Redesigning a minibinder against a GTPase

The surface covered on the target, a GTPase, comprised a helical stretch, a strand and nearby loops. It offered mostly aliphatic side chains, with positively charged arginines at its edges. The binder was a helical miniprotein of 70 residues.

Target sequence: MTLTALVSGGSAGMRETAIYSALEQDLARSGVHLGTALILEGLPDGKAAKLPPGLEHDLDIKRIAPGCLCCIGNLTLRVTLNRLLRKPPARLYISIADSTHLAQLRAFLLLPPYDDFLEMTADLAV

Starting binder sequence: SFLKKKEEYMAEIYDFFNELLREYLKQGGEPEVLKKYIEENIEYLFPQELEYLSREEIINLLDEVIKEFQ

Computed backbone of the complex, before any changes:
């Protein structure tokens, strides 16, 4: 099972920073790097947060274009997620730009086939 | 190395386009619409890859995949 958290609010950079802070906190608590993947809705201004030193070799980062989950962007999310789950990570963060789609995304992830792969954990609100 | 990373990204992008196009065509989509979407969003979709590949190289990979479905 992949432990999965949704990340919403703020800017894309703020959401990435929140994820990196959570990963650093988990490492401090457990002393172990979990195999972690990030699916990031792209940056509205084209800027990305810098990766913390020591994390770049442990992260699988995939991006999807900014936009509504009901568009071609949603298709890129589905394909990205399906490819990622061929070799499931221990931990997954999904960052979305529009928090009004959070419930729709959560509902989608709780349905087959993803309900067999994913265990939803607490959201990160920025 | 630069060349090794470039080759890795090319393979990853090719596989991604293959799966994306296959799913898109199942939904009755037109390849030209998908291509325009990718062109308009390439910086958002491939920011790390653009350090190693040009925009044109990425679009050429999409064109190659489209040819395989024709």
């Amino acid at each position: 099972m992949t432990l999965t958290a949704l990340v919403s609010g703020g800017s894309a950079g703020m959401r990435e920073t929140a994820i990196y802070s959570a990963l650093e906190q988990d490492l401090a608590r457990s002393g172990v790097h979990l195999g972690t993947a990030l699916i990031l809705e792209g940056l509205p201004d084209g800027k990305a947060a810098k990766l913390p030193p020591g994390l770049e070799h442990d992260l699988d980062i995939k991006r999807i274009a900014p936009g509504c989950l009901c568009c071609i962007g949603n298709l890129t999310l589905r394909v990205t997620l399906n490819r990622l789950l061929r070799k499931p990570p221990a931990r997954l963060y999904i960052s979305i730009a529009d928090s009004t789609h959070l419930a729709q995304l959560r509902a989608f992830l709780l349905l087959p086939p993803y309900d067999d792969f994913l265990e939803m954990t607490a959201d990160l609100a920025v | 190395s630069f060349l090794k990373k470039k080759e890795e990204y090319m393979a990853e992008i090719y596989d991604f386009f293959n799966e994306l196009l296959r799913e898109y065509l199942k939904q009755g989509g037109e390849p030209e619409v998908l291509k325009k979407y990718i062109e308009e969003n390439i910086e958002y979709l491939f920011p790390q890859e653009l350090e190693y590949l040009s925009r044109e190289e990425i679009i050429n990979l999409l064109d190659e995949v489209i040819k395989e479905f024709q």

At the outset, the binder's first helix laid F16, L20, E23 and Y24 across the hydrophobic patch formed by target I72, L75, T76 and V79, while binder E19 made salt bridges with target R83 and R86. On the second helix, Y37 met target I72, and N41, Y44 and L45 gathered around target I64, A65 and P66. All structures and effects described here came from computation, not from experiment. Each round made one or more replacements in the running best, initially the starting design.

Round 1 made Q48D, and the variant's predicted engagement with the target faded. Binder Q48, on the third helix, had only grazed target I61. Aspartate is shorter and charged, which may be unwelcome beside an isoleucine, but the variant could not be placed reliably on the target, and so faint a contact did not explain the loss.

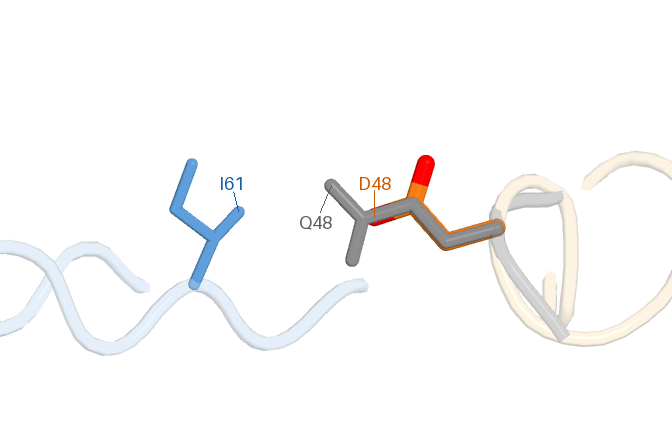
Q48D near target I61, overlaid on the earlier pose, with the old side chain in gray, the new one in orange and the target residue in blue. Here and below, any dashes link polar atoms that lie close in one sampled model; the text counts only contacts that most of the models share.

Round 2 combined F16Q+E19D+L20F, which the prediction classed as affinity-reducing. Binder F16 and L20 had covered target L75, T76 and V79, and E19 had reached target R83 and R86. No dependable pose emerged. A polar group on the patch, a shorter reach to the arginines or crowding by the new ring could each have been responsible.

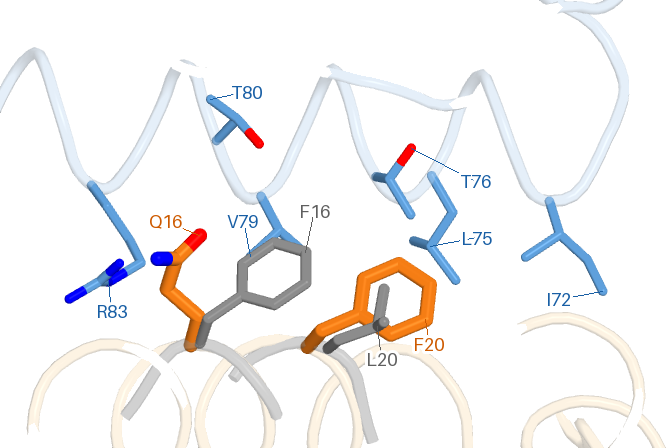
L20F and F16Q overlaid on the earlier pose, with target I72, L75, T76, V79 and R83.

Round 3 tried E23L+L45Q, which was predicted to impair binding severely. Binder E23 had rested on target V79, and L45 on target I64 and A65. The pair removed a charge from the first helix and put a polar group on the second, but without a trustworthy model of the complex, neither could be singled out.

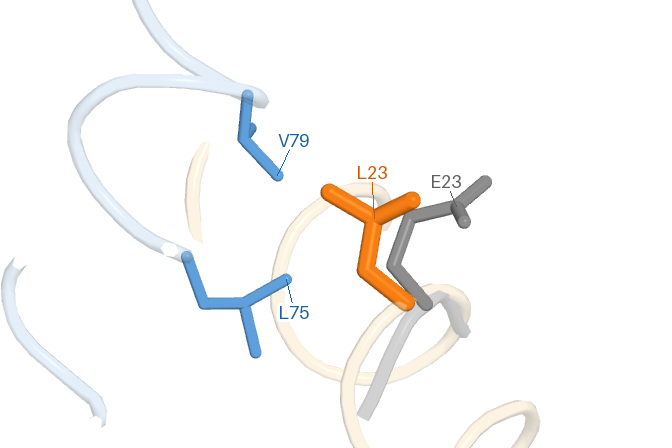
E23L overlaid on the earlier pose, beside target L75 and V79.

In round 4, with E23Q, the computed strength of binding shrank sharply. Glutamine keeps the size of glutamate while dropping its charge, so it might have been expected to lie on target V79 just as well. Yet the binder's placement became uncertain. E23 had made no salt bridge with the target, and its contacts left this result unexplained.

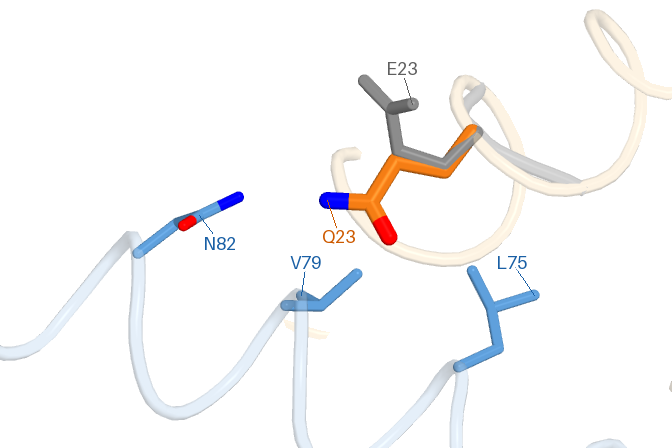
E23Q superimposed on the earlier pose, with target L75, V79 and N82.

For F16S, in round 5, the model indicated greatly impaired binding. The ring of binder F16 had lain against target T76 and V79, and the variant found no convincing position. Serine is small and polar, so it presumably left that part of the patch uncovered.

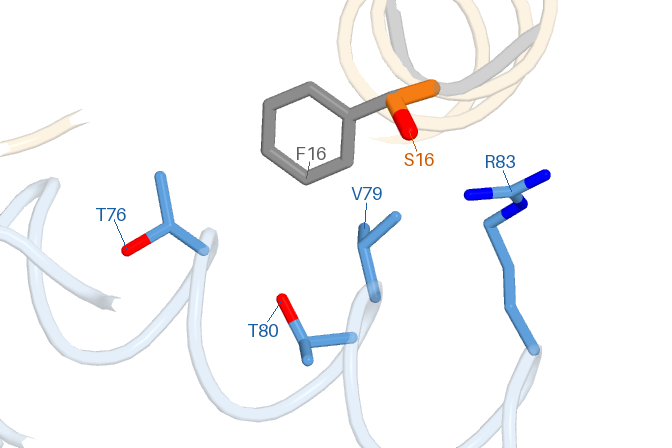
F16S on the earlier pose, facing target T76, V79, T80 and R83.

Round 6 assessed E12K+E23Y+Y37N, and in the prediction the binder fell far short of the running best. Binder E12 had brushed target R83, E23 had met target V79, and Y37 had leaned on target I72. A positive charge near the arginine, added bulk at position 23 and a lost ring at position 37 were all plausible causes, with no reliable structure to distinguish them.

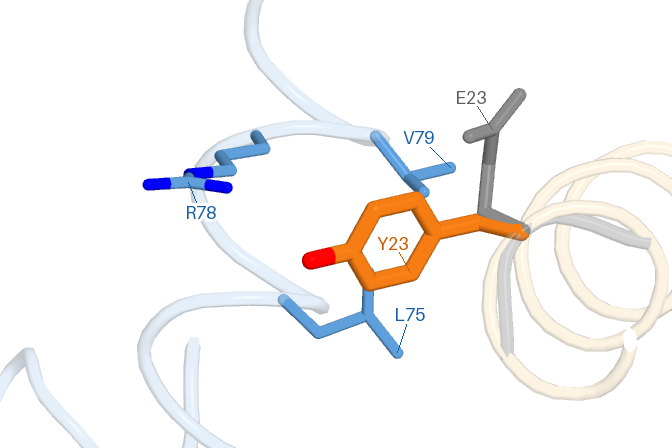
E23Y overlaid on the earlier pose, near target L75, R78 and V79.

Round 7 made F16S+E19K, and modelled engagement with the target weakened greatly. Besides removing the ring from target T76 and V79, this reversed the charge that had paired with target R83 and R86. The pose was again unresolved. Repulsion seemed likely, but F16S alone had already caused a large loss, so the cost of E19K remained unknown.

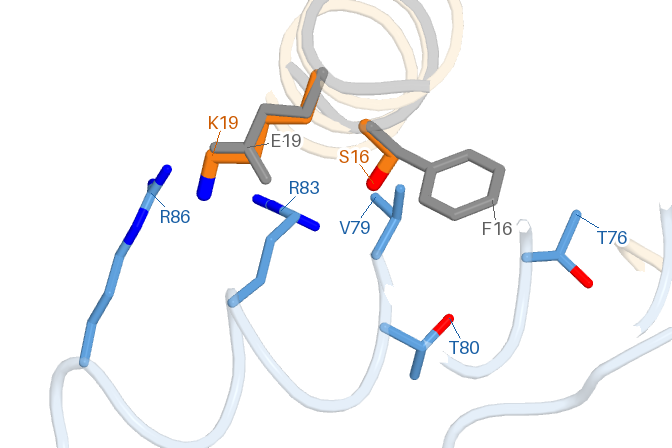
F16S and E19K on the earlier pose, with target T76, V79, T80, R83 and R86.

Round 8 tried Q27V, which was computed to be roughly affinity-neutral. Both glutamine and valine merely skimmed target L75, suggesting that the short hydrophobic side chain buried little more of it. Elsewhere, binder L20 gained target V79 and binder P47 gained target L43, while F16 left target T76. The starting design remained the running best.

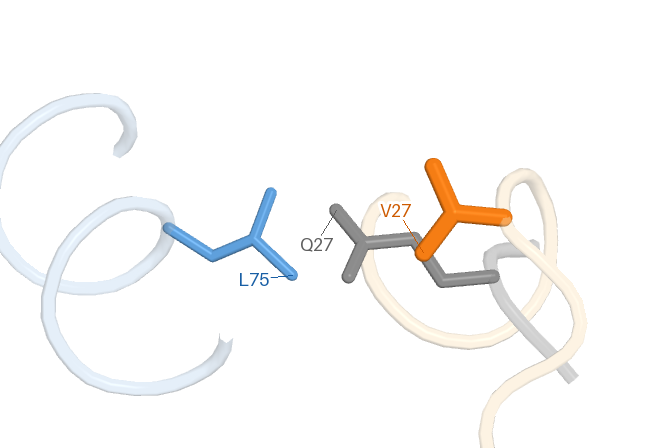
Q27V beside target L75.

Round 9 combined Y14K+L45Q+D63K, which was predicted to improve binding. Where binder L45 had nestled against target I64 and A65, Q45 hydrogen-bonded to the backbone of target R63 and A65. An amide can satisfy exposed backbone groups at a strand's edge, as leucine cannot. Binder positions 14 and 63 had no persistent target contact before or after. The side contacts shifted as in round 8, and binder Y44 also lost target G42.

The hydrogen bonds offered an attractive explanation, but the lysines could have acted through overall charge or the binder's fold, so credit belonged to the set. All three replacements were carried forward.

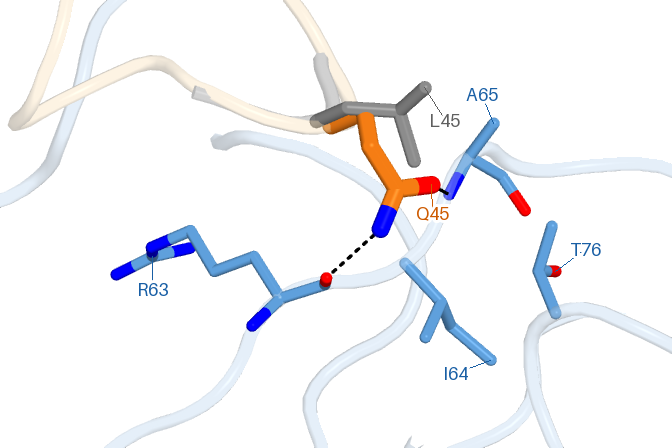
L45Q with target R63, I64, A65 and T76.

In round 10, with E23L, the predicted strength of binding grew. Binder E23 by now lay against target L75, and leucine kept that contact with a wholly nonpolar side chain, probably a better match. Binder F16 regained target T76, and E12 formed a backbone hydrogen bond with target R83. Binder E19 gained target V79 but lost its salt bridge to target R83. E23L was kept.

The new running best contained the very pair that had fared so badly in round 3, and differed from that variant only by Y14K+D63K. One or both lysines therefore mattered in this background, although direct contacts did not show why.

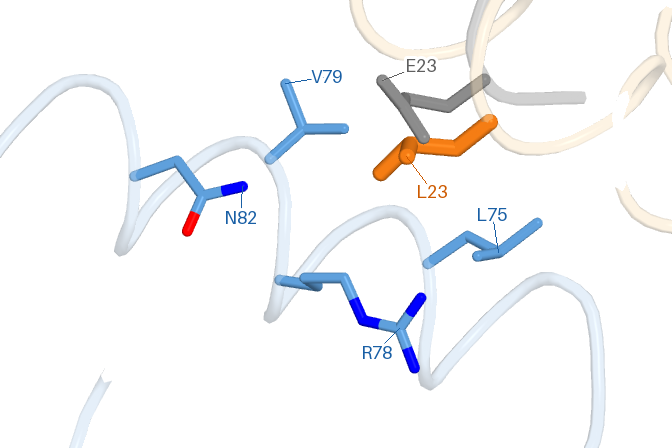
E23L among target L75, R78, V79 and N82.

For Q27Y+E43K, in round 11, the model indicated improved binding. Binder Q27 had come to rest on target L75, and tyrosine preserved that packing while adding a hydrogen bond to target R78. A long ring with a polar tip seemed suited to this border between hydrophobic and charged surface, where valine had offered no gain. Binder residue 43 only grazed target L43 in either form, and binder Y37 picked up target A65. The two replacements were not tested apart, and both entered the running best.

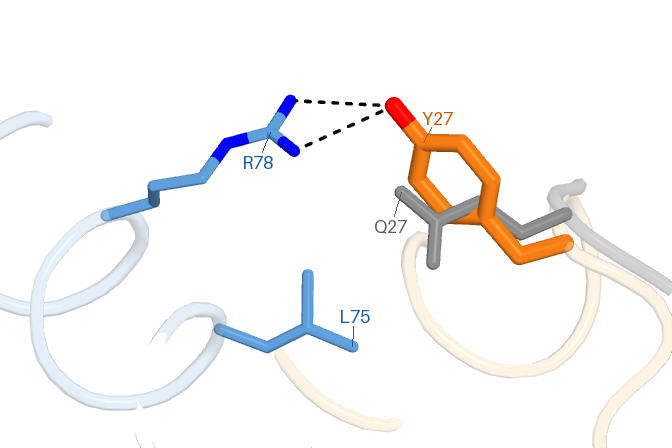
Q27Y with target L75 and R78.

Round 12 assessed Y37H, and the binder was predicted to underperform the running best. Binder Y37 had spanned target A65 and I72 and hydrogen-bonded to the backbone of target P66. Histidine instead met target L75 and T76, hydrogen-bonding to the latter, and the pose shifted. New polar contacts formed with target N82 and R83, but binder F16 and L20 lost target T76, and Y24 lost target I72. The tyrosine apparently helped hold the binder in register.

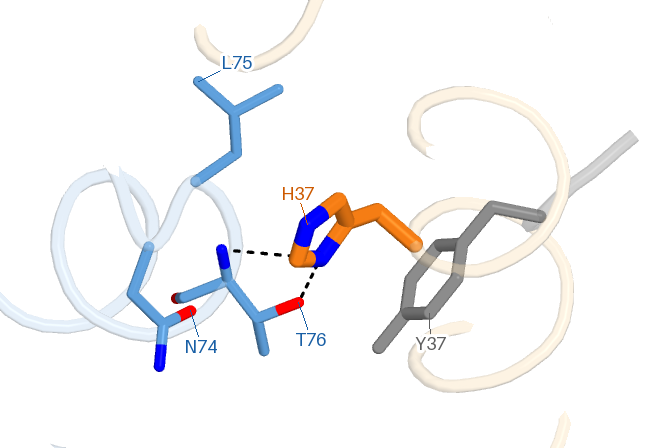
Y37H with target N74, L75 and T76, the old binder laid onto the new pose.

Round 13 made L20F+L23F+L34F, and computed engagement with the target diminished. Together the leucines had covered target I72, L75, T76, R78 and V79. In a displaced pose, binder F20 spread toward target R78 and N82, F23 moved to target P112 and P113, and F34 scarcely reached the patch. Despite some new packing, the salt bridges that binder D15 had by then formed with target R83 and R86 were lost. Three added rings were probably too bulky for the original fit.

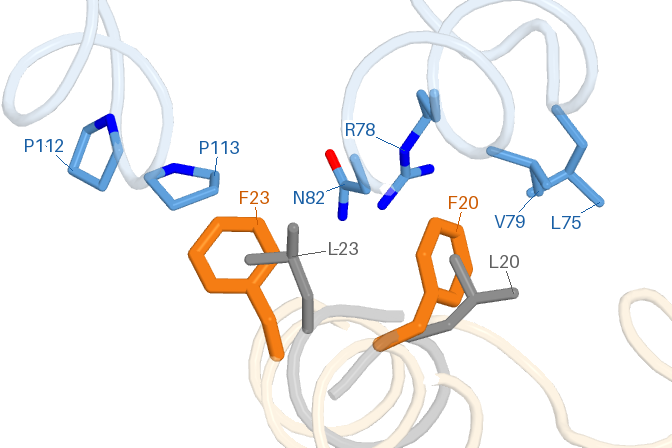
L20F and L23F with target L75, R78, V79, N82, P112 and P113, the old binder laid onto the new pose.

Round 14 combined D15Q+L23Q+Q48F, classed by the prediction as strongly affinity-reducing. Binder Q15 made only a hydrogen bond to target R83, where aspartate had paired with both R83 and R86. Binder Q23 traded leucine's packing on target L75 and R78 for glancing contacts. Binder F48 did settle on target I61 and R63, and E19 recovered its bridge to target R83, but these gains seemed too small to offset the lost charge and hydrophobic cover.

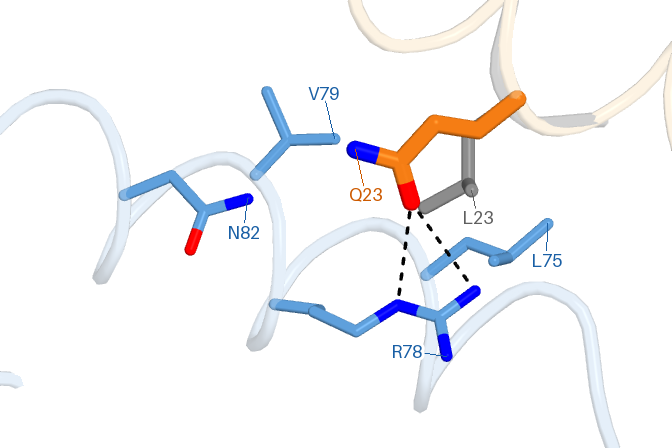
L23Q near target L75, R78, V79 and N82.

Round 15 tried Y24F+Q45L, which was predicted to impair binding. Without its hydroxyl, binder residue 24 kept target L75 but exchanged target I72 for L69. Binder L45 fitted against target I64, A65 and T76, yet could not make glutamine's hydrogen bonds to the backbone. Either loss of a polar group might have accounted for the decline.

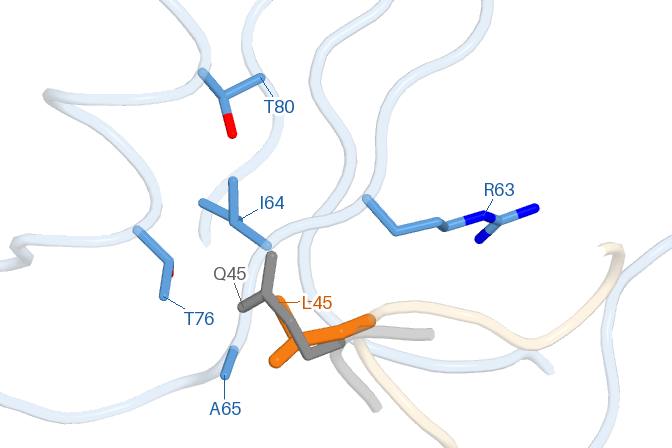
Q45L with target R63, I64, A65, T76 and T80.

In round 16, with Y24I, the modelled strength of binding dropped steeply. Binder Y24 had touched both I72 and L75 of the target, whereas isoleucine reached only L75. Binder L23 gained target V79, but Y27 lost its hydrogen bond to target R78 and Y37 lost target A65. The ring's reach thus appeared to support neighbouring contacts as well as its own.

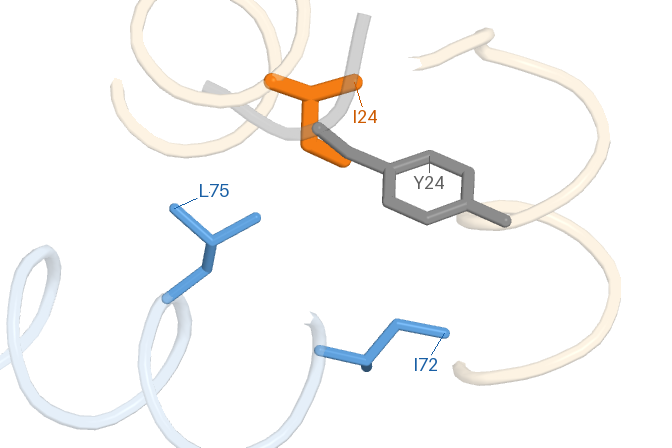
Y24I beside target I72 and L75.

For L23E+Q45L, in round 17, the model indicated much weaker binding. Both positions had reverted to their starting residues. Binder E23 only brushed target L75 and V79, while L45 lay on target I64 and A65 without the backbone hydrogen bonds, and Y37 again lost target A65. This supported keeping L23 and Q45 in this background, without separating their contributions.

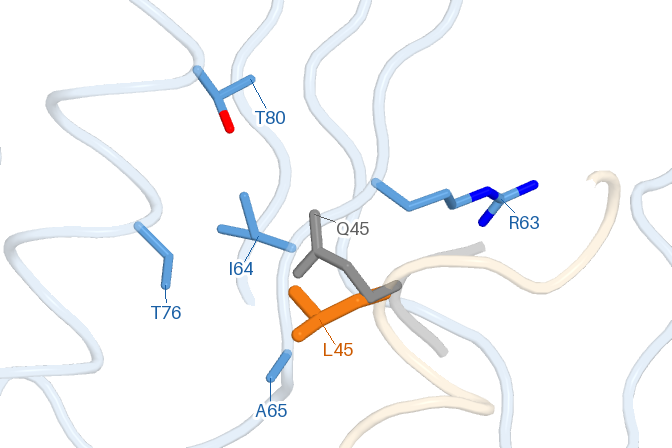
Q45L facing target R63, I64, A65, T76 and T80.

The best design overall was that of round 11, carrying Y14K+E23L+Q27Y+E43K+L45Q+D63K. It was predicted to bind far better than the starting design, and its interface was modelled with confidence.

Final binder sequence: SFLKKKEEYMAEIKDFFNELLRLYLKYGGEPEVLKKYIEENIKYQFPQELEYLSREEIINLLKEVIKEFQ

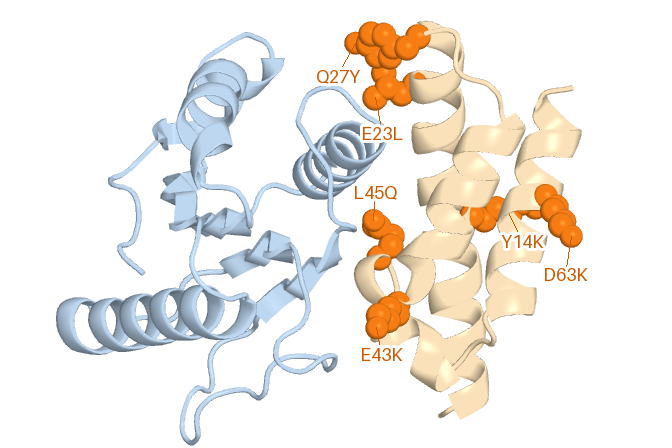
The whole final complex, with the target in pale blue, the binder in pale orange and the side chains that differ from the start as orange spheres.

Against this target, the predictions favored a first helix that covered the patch of I72, L75, T76 and V79 with aromatic rings at binder positions 16 and 24 and leucines at 20 and 23. At the rim, they favored acidic binder residues at 15 and 19, facing target R83 and R86, and a tyrosine at 27 reaching target L75 and R78. On the second helix, the preferred design placed L34 on target I72, Y37 between target I72 and the loop at A65 and P66, Y44 against that loop, and Q45 along the backbone of target R63 and A65. It also kept lysines at binder positions 14, 43 and 63, despite their having little or no target contact.

The evidence was most direct for binder positions 16, 23, 24 and 37, where single replacements changed the outcome. The predictions disfavored smaller side chains in place of the rings at 16, 24 and 37. In combined replacements, they also disfavored crowding the patch with extra phenylalanines, removing the acids opposite the arginines, and giving up leucine at 23 or glutamine at 45 once the lysines were present.